# Side-chain replacements in a nanobody against an ArsR family regulator

The target is an ArsR family transcriptional regulator from Epsilonproteobacteria.

Target sequence: MDRFLQTSGALYDETRVKILRFLLENGASCVCELQSSLDLGQSRLSRHLKILKDAGFLTSKREGKWIYYDLSKDLDPLQQCALEVIKQLPIDLPNKMKECSI

Starting nanobody, numbered sequentially along the chain: QVQLQESGGGLVQPGGSLRLSCAASGSTYPFLFMGWYRQVPGKERELVATILFSGTTFFADSARGRFTISRGNAKNTVYLQMNNLKPEDTAVYYCWSLDASPSGPPTWGQGTQVTVSS

Predicted starting complex, target first:
């Protein structure tokens, strides 16, 4: 698997960069928090999350009826550098709007 | 092995314009990010502008609306057009880039001085 091509593809999209930045700032988040905070439809968000997870940026965990996404702890050096760049980008993100709750 | 060559700095009056250029060489991988930081003596470097390979751009608040960033992908060149320059824009401007090589890290240019003074 050519990992750096997946990394490049994952970062090609502004929305995916914003998702990564949101997780850097807010930590693990459920799908509903991501939808509300980033104003994304469910199918668009699911596609972005799959691309980021397949590239190795995210992990997911199901807790009850909610799926939580977080940044992977096993990032390669390129991914680590990319996240450090994203951390510094002047991206305007809304505050986390809702917690996932039952 | 990536080398960055900046040009275009200089002395300009307030309200003037400058265009910085940065040419990258020595990479066999696509660039993920290219852009500009600046540093005033005695302060930390601050991000000015970044451009992704896709063409998506990000600007610091101090630059937004006055600066534009563009990229000539065939030449691996990034440009910073700075308009309506102010004395607080006086700094050394550094080009930087991250290519998609497996080993990272980012590469920095040597810097070019921009001085805005009446």
């Amino acid at each position: 698997m050519d990992r750096f091509l997946q990394t490049s593809g994952a970062l090609y999209d502004e929305t995916r960069v914003k998702i990564l930045r949101f997780l850097l700032e807010n930590g693990a988040s459920c799908v509903c928090e991501l939808q509300s905070s980033l104003d994304l439809g469910q199918s668009r968000l699911s596609r972005h999350l799959k691309i980021l997870k397949d590239a190795g940026f995210l992990t997911s965990k199901r807790e009850g009826k909610w799926i939580y996404y977080d940044l992977s702890k096993d990032l390669d050096p390129l991914q680590q550098c990319a996240l450090e760049v994203i951390k510094q980008l002047p991206i305007d993100l809304p505050n986390k709007m809702k917690e996932c709750s039952i | 092995q990536v080398q960055l060559q900046e040009s275009g700095g200089g002395l300009v009056q307030p309200g003037g314009s400058l265009r910085l250029s940065c040419a990258a060489s020595g990479s066999t991988y696509p660039f993920l990010f290219m852009g500009w930081y600046r540093q005033v003596p005695g302060k930390e470097r601050e991000l000015v502008a970044t451009i992704l390979f896709s063409g998506t751009t990000f600007f610091a608040d101090s630059a937004r609306g006055r600066f534009t960033i563009s990229r000539g992908n065939a030449k691996n060149t990034v440009y910073l057009q700075m308009n309506n320059l102010k004395p607080e824009d006086t700094a050394v401007y550094y080009c930087w880039s991250l290519d998609a090589s497996p080993s990272g890290p980012p590469t920095w240019g040597q810097g070019t001085q921009v001085t805005v003074s009446s």

All structures and binding effects described here are calculated, and none has been measured.

## Design 1: p.Ser54Gly

With p.Ser54Gly in CDR2, predicted binding stays about the same. Glycine removes a small polar side chain and frees the backbone, but the nanobody has no reliable placement on the target with either residue. The starting sequence remains the parent, the best design so far and the one that receives the next replacement.

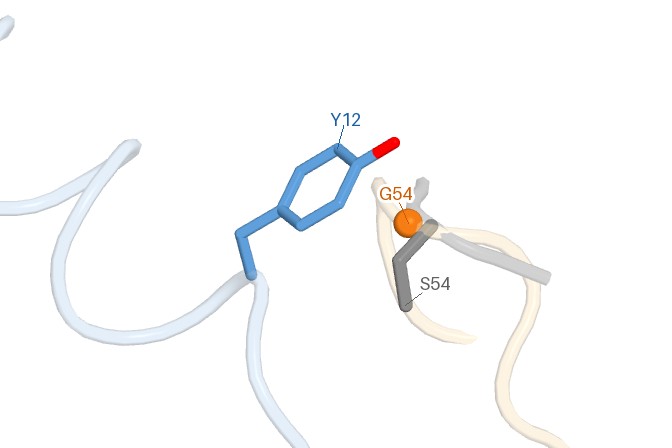
Close-up of p.Ser54Gly with target Tyr12, showing the old side chain in gray, the new one in orange and target residues in blue. Dashes in these pictures mark polar contacts in a single prediction; the discussion ignores those that don't recur across predictions.

## Design 2: p.Leu98Ile

The CDR3 replacement p.Leu98Ile gives a poorer predicted binder. Isoleucine is as large and oily as leucine but branches closer to the backbone. Neither version docks convincingly, so the loss cannot be traced to a contact, and Leu98 stays.

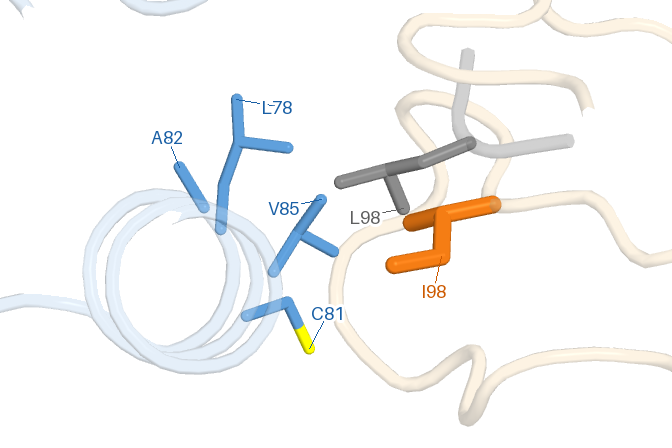
The p.Leu98Ile replacement with target Leu78, Cys81, Ala82 and Val85.

## Design 3: p.Phe33Trp

In CDR1, p.Phe33Trp is expected to hurt. Tryptophan keeps the position aromatic while adding bulk and a polar NH group. The binding geometry is uncertain before and after, which leaves the cause open. The parent keeps Phe33.

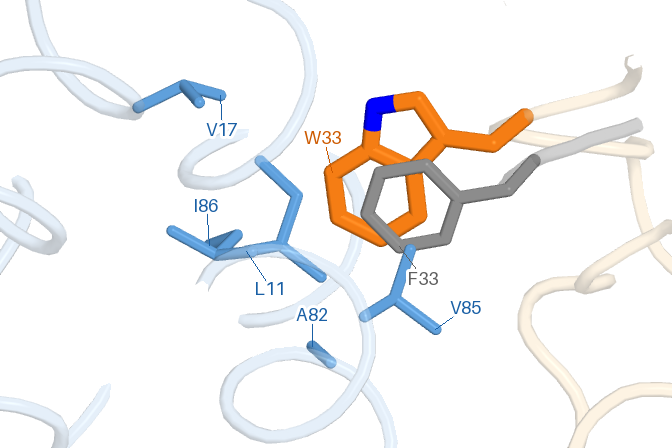
Close-up of p.Phe33Trp with target Leu11, Val17, Ala82, Val85 and Ile86.

## Design 4: p.Phe59Arg

The modelled interaction is essentially unchanged by p.Phe59Arg in CDR2. The new arginine grazes target Pro90, whereas the parent has no dependable pose to compare it with. Trading an aromatic ring for a flexible, charged chain brings no clear gain here, and it is not carried forward.

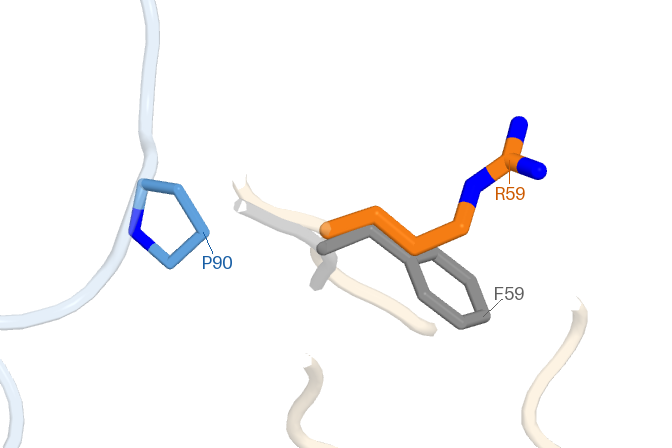
The p.Phe59Arg replacement with target Pro90.

## Design 5: p.Phe58Leu

One residue earlier in CDR2, p.Phe58Leu weakens the modelled interaction. Leucine is still hydrophobic but lacks the broad, flat face of phenylalanine. That surface may matter, although neither model is settled enough to show how. Phe58 is retained.

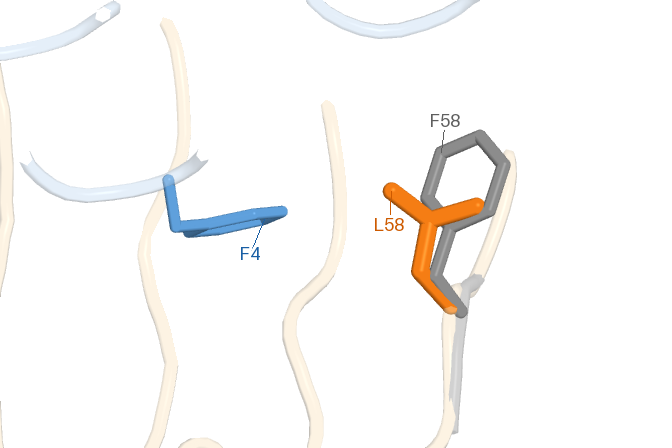
Close-up of p.Phe58Leu with target Phe4, the old binder laid onto the new pose.

## Design 6: p.Leu52Thr

A poorer predicted binder results from p.Leu52Thr, also in CDR2. Threonine is shorter and more polar, so it offers less hydrophobic surface to bury. With the docking still unresolved, this is only a possible explanation. Leu52 stays.

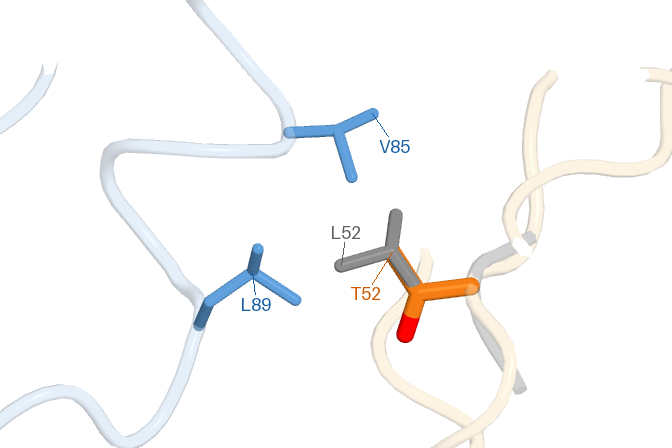
The p.Leu52Thr replacement with target Val85 and Leu89, the old binder laid onto the new pose.

## Design 7: p.Phe33Lys

Back in CDR1, p.Phe33Lys is expected to hurt binding. Lysine puts a positive charge where the ring was, and again there are no trustworthy contacts to interpret. Both a larger aromatic and a charged residue have now fared worse than Phe33, which remains in the parent.

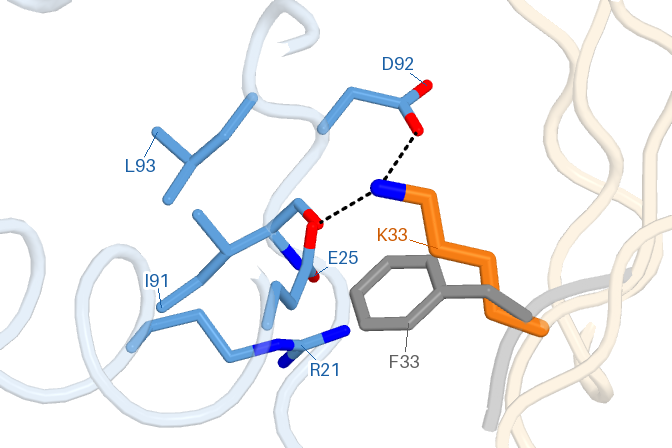
Close-up of p.Phe33Lys with target Arg21, Glu25, Ile91, Asp92 and Leu93, the old binder laid onto the new pose.

## Design 8: p.Phe53Ile

With p.Phe53Ile in CDR2, the modelled interaction gets much stronger. The parent has no well-defined position on the target, but this design does, with Ile53 resting against the helical target residue Tyr12.

A compact, branched hydrocarbon is a good partner for a tyrosine ring. Since phenylalanine is hydrophobic too, the difference probably lies in shape: the smaller isoleucine may let the surrounding loops seat against the target. This design becomes the parent.

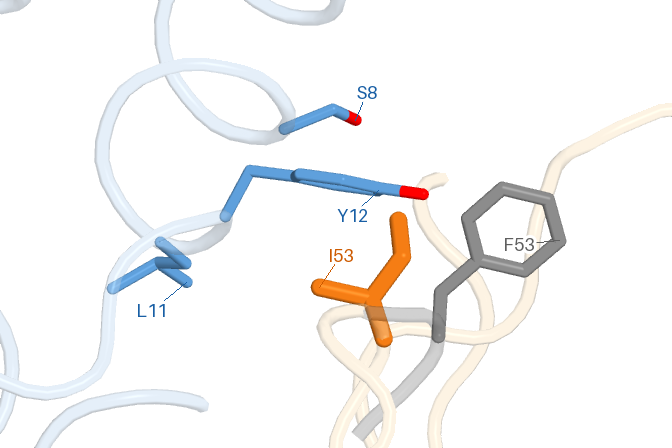
The p.Phe53Ile replacement with target Ser8, Leu11 and Tyr12.

## Design 9: p.Ala100Gly

The CDR3 replacement p.Ala100Gly makes a far poorer predicted binder. Ala100 lightly touches target Phe4, Ser8 and Leu78, and glycine keeps only the slight contacts with Phe4 and Leu78. Elsewhere, binder Pro30 comes to rest on Phe4, while binder Leu32 loses its hold on target Leu11.

That is a large effect for one methyl group. The alanine may fill a small gap and also restrain CDR3, so that removing it disturbs the neighbouring packing. Ala100 is kept.

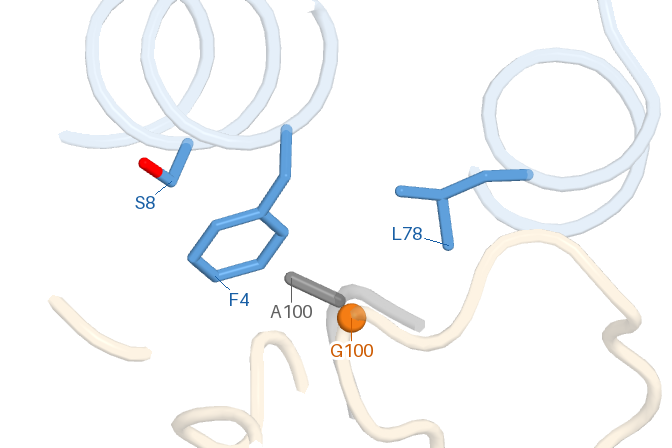
Close-up of p.Ala100Gly with target Phe4, Ser8 and Leu78.

## Design 10: p.Phe33Leu

The modelled interaction becomes much weaker with p.Phe33Leu in CDR1. In the parent, Phe33 lies against target Ala82, Val85 and Ile86, a nonpolar patch on a helix. With leucine, the nanobody no longer finds a reliable pose.

Hydrophobicity alone is evidently not enough. Tryptophan and lysine also did worse, although on the starting sequence, so the site seems to suit the particular size and flat shape of phenylalanine. The parent is unchanged.

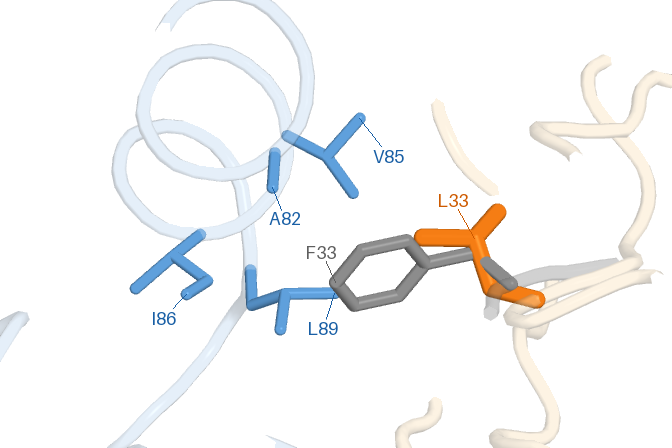
The p.Phe33Leu replacement with target Ala82, Val85, Ile86 and Leu89, the variant laid onto the earlier design's pose.

## Design 11: p.Ser54Gly

Made this time beside Ile53, p.Ser54Gly is expected to help. Ser54 sits against target Tyr12, and glycine only brushes it. Meanwhile, binder Phe33 gains a contact with target Leu11.

Losing the side chain may let CDR2 relax and the nanobody settle more deeply onto the hydrophobic surface. The same replacement made little difference in the starting sequence, perhaps because there was no settled interface to refine. A neutral result can therefore change once a neighbour does. The design with Ile53 and Gly54 is the new parent.

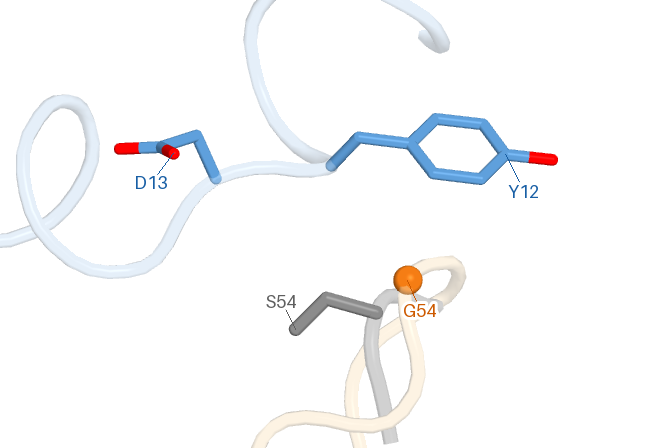
Close-up of p.Ser54Gly with target Tyr12 and Asp13.

## Design 12: p.Trp96Tyr

At the base of CDR3, p.Trp96Tyr is expected to hurt badly. Trp96 presses on target Val85, whereas tyrosine only skims Val85 and Leu89. Binder Pro106 picks up a contact with target Cys81, but this does not make up the loss.

The broad double ring of tryptophan probably covers the valine in a way that a single ring with a polar tip cannot. Trp96 stays.

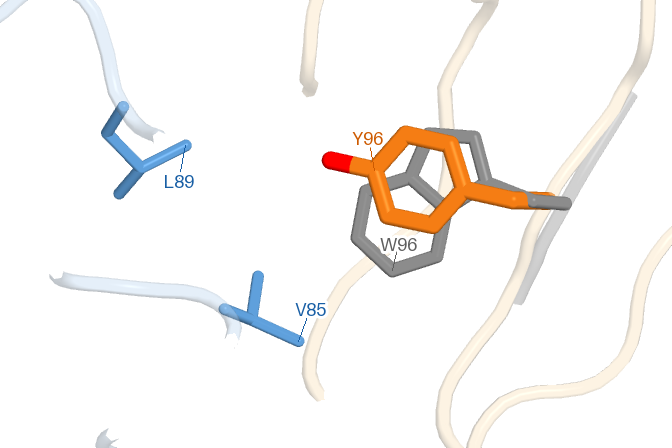
The p.Trp96Tyr replacement with target Val85 and Leu89.

## Design 13: p.Asp99Asn

Predicted binding weakens with p.Asp99Asn in CDR3. Both residues make only glancing contact with target Leu78, so the contacts do not explain the difference. The replacement removes a negative charge while keeping nearly the same shape, which could affect how the loop holds itself. Asp99 is retained.

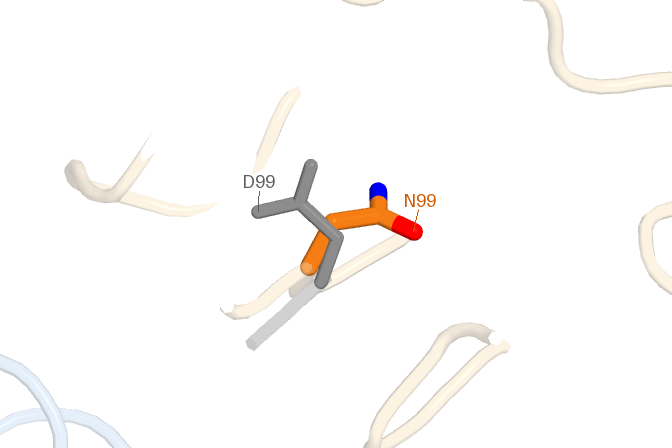
Close-up of p.Asp99Asn, with no target residue near enough to be drawn.

## Design 14: p.Pro30Ile

Introducing p.Pro30Ile into CDR1 yields a much poorer predicted binder. Proline and isoleucine both lie against target Phe4, but the residues around them shift: binder Tyr29 loses its contact with Phe4, and binder Leu32 gains one.

Proline restricts the backbone, and it may hold CDR1 in a shape that presents Tyr29 to the target's ring. Keeping a hydrophobic contact at position 30 does not preserve that arrangement. The parent keeps Pro30.

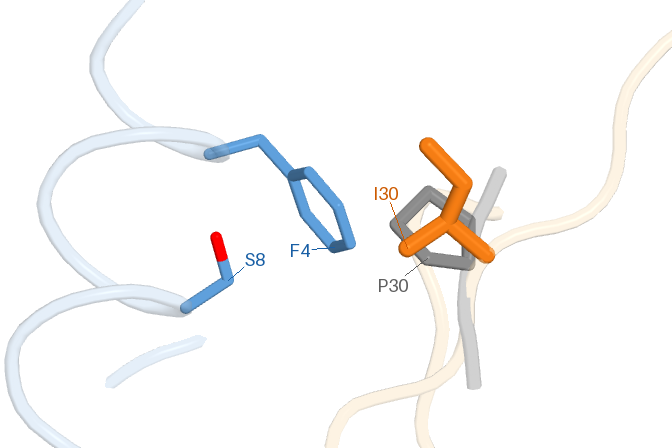
The p.Pro30Ile replacement with target Phe4 and Ser8.

## Design 15: p.Ile53Arg

In CDR2, p.Ile53Arg sharply weakens the modelled interaction. Arginine still lies against target Tyr12, so the loss is not a matter of a missing partner. Its length and charge may be hard to accommodate in a close-fitting spot.

Isoleucine has now outperformed both phenylalanine and arginine, which suggests that this position prefers a compact, nonpolar side chain. Ile53 stays.

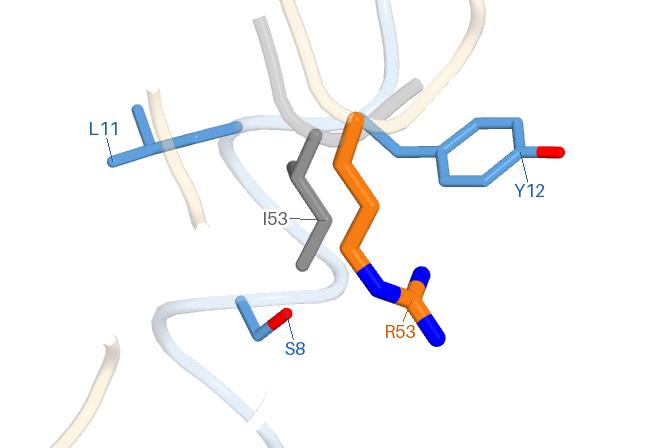
Close-up of p.Ile53Arg with target Ser8, Leu11 and Tyr12.

## Design 16: p.Leu32Ala

The CDR1 replacement p.Leu32Ala is expected to hurt a great deal. Leu32 nestles against target Ser8, Leu11 and Leu78, linking helical segments that are far apart in sequence. With alanine, the model no longer places the nanobody with any certainty.

A methyl group is probably too short to span those segments, leaving a gap in the hydrophobic contact. Leu32 is kept.

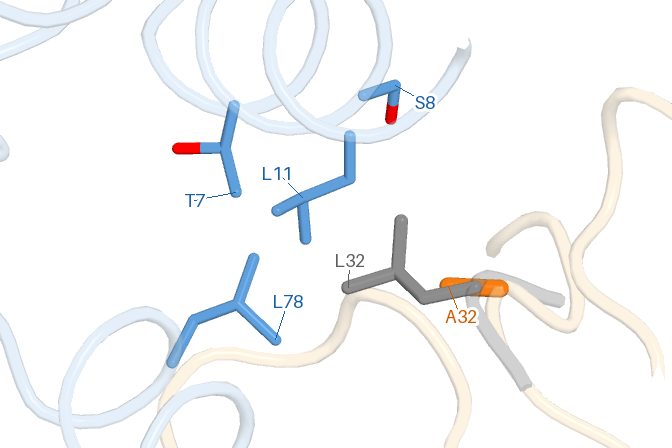
The p.Leu32Ala replacement with target Thr7, Ser8, Leu11 and Leu78, the variant laid onto the earlier design's pose.

## Design 17: p.Pro106Arg

With p.Pro106Arg in CDR3, the nanobody is a better predicted binder. Pro106 has no consistent contact with the target, while arginine reaches across to lie on target Val85.

Valine cannot form a salt bridge, so the gain plausibly comes from the hydrocarbon part of the arginine, with the charged tip free to face water. Removing proline may also loosen the loop usefully, and this design cannot separate the two effects. The replacement is carried forward.

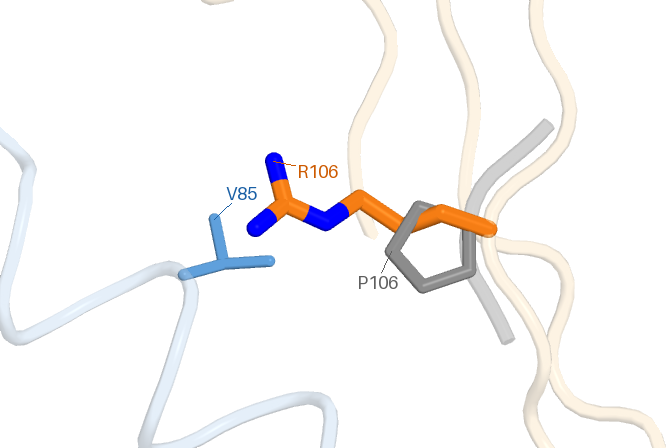
Close-up of p.Pro106Arg with target Val85.

## The resulting nanobody

The best design overall combines p.Phe53Ile, p.Ser54Gly and p.Pro106Arg. It is a far better predicted binder than the starting nanobody, and its interface is modelled with confidence.

Final sequence: QVQLQESGGGLVQPGGSLRLSCAASGSTYPFLFMGWYRQVPGKERELVATILIGGTTFFADSARGRFTISRGNAKNTVYLQMNNLKPEDTAVYYCWSLDASPSGPRTWGQGTQVTVSS

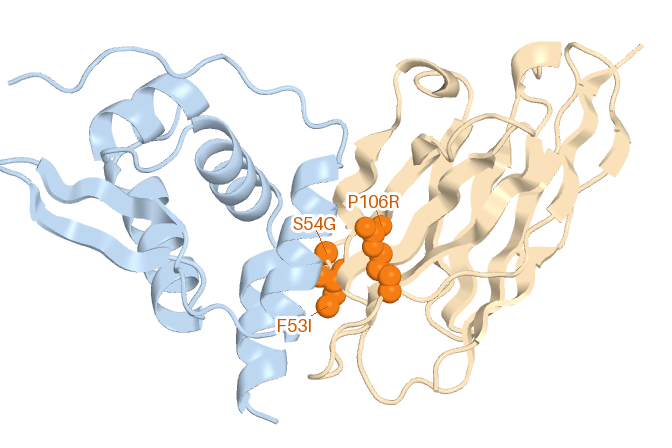
The whole final complex, with the target in pale blue, the binder in pale orange and the side chains that differ from the start as orange spheres.

## What this target wants from a binder

The predictions favor closely fitted hydrophobic side chains on a mostly helical surface. In CDR1, Leu32 needs the reach to join target Ser8 and Leu78, and Phe33 supplies a flat ring against target Leu11, Ala82, Val85 and Ile86. Target Phe4 is met by binder Tyr29, the rigid Pro30 and the small Ala100.

In CDR2, the models prefer compact Ile53 against target Ser8 and Tyr12, with glycine next to it. Binder Leu52 meets target Val17, and Phe58 covers the target loop at Leu89, Pro90 and Ile91. Binder Leu47, Thr50 and Thr56 add contacts with target Pro90, Leu89 and Glu14 respectively, but their preferences are untested.

In CDR3, Leu98 lies on target Leu78, Cys81 and Ala82, while the broad ring of Trp96 and the long chain of Arg106 share target Val85. Asp99 is favored over asparagine for reasons the contacts do not reveal.

The predictions argue against shrinking binder positions 32, 33, 96 or 100, giving up the proline at 30, or putting a bulky or charged residue at 53. Replacements at 52, 58 and 98 also fare worse, though they were tried only before the pose was well defined. Even swaps within one chemical class can be costly here, so the models favor matching shape as well as hydrophobicity.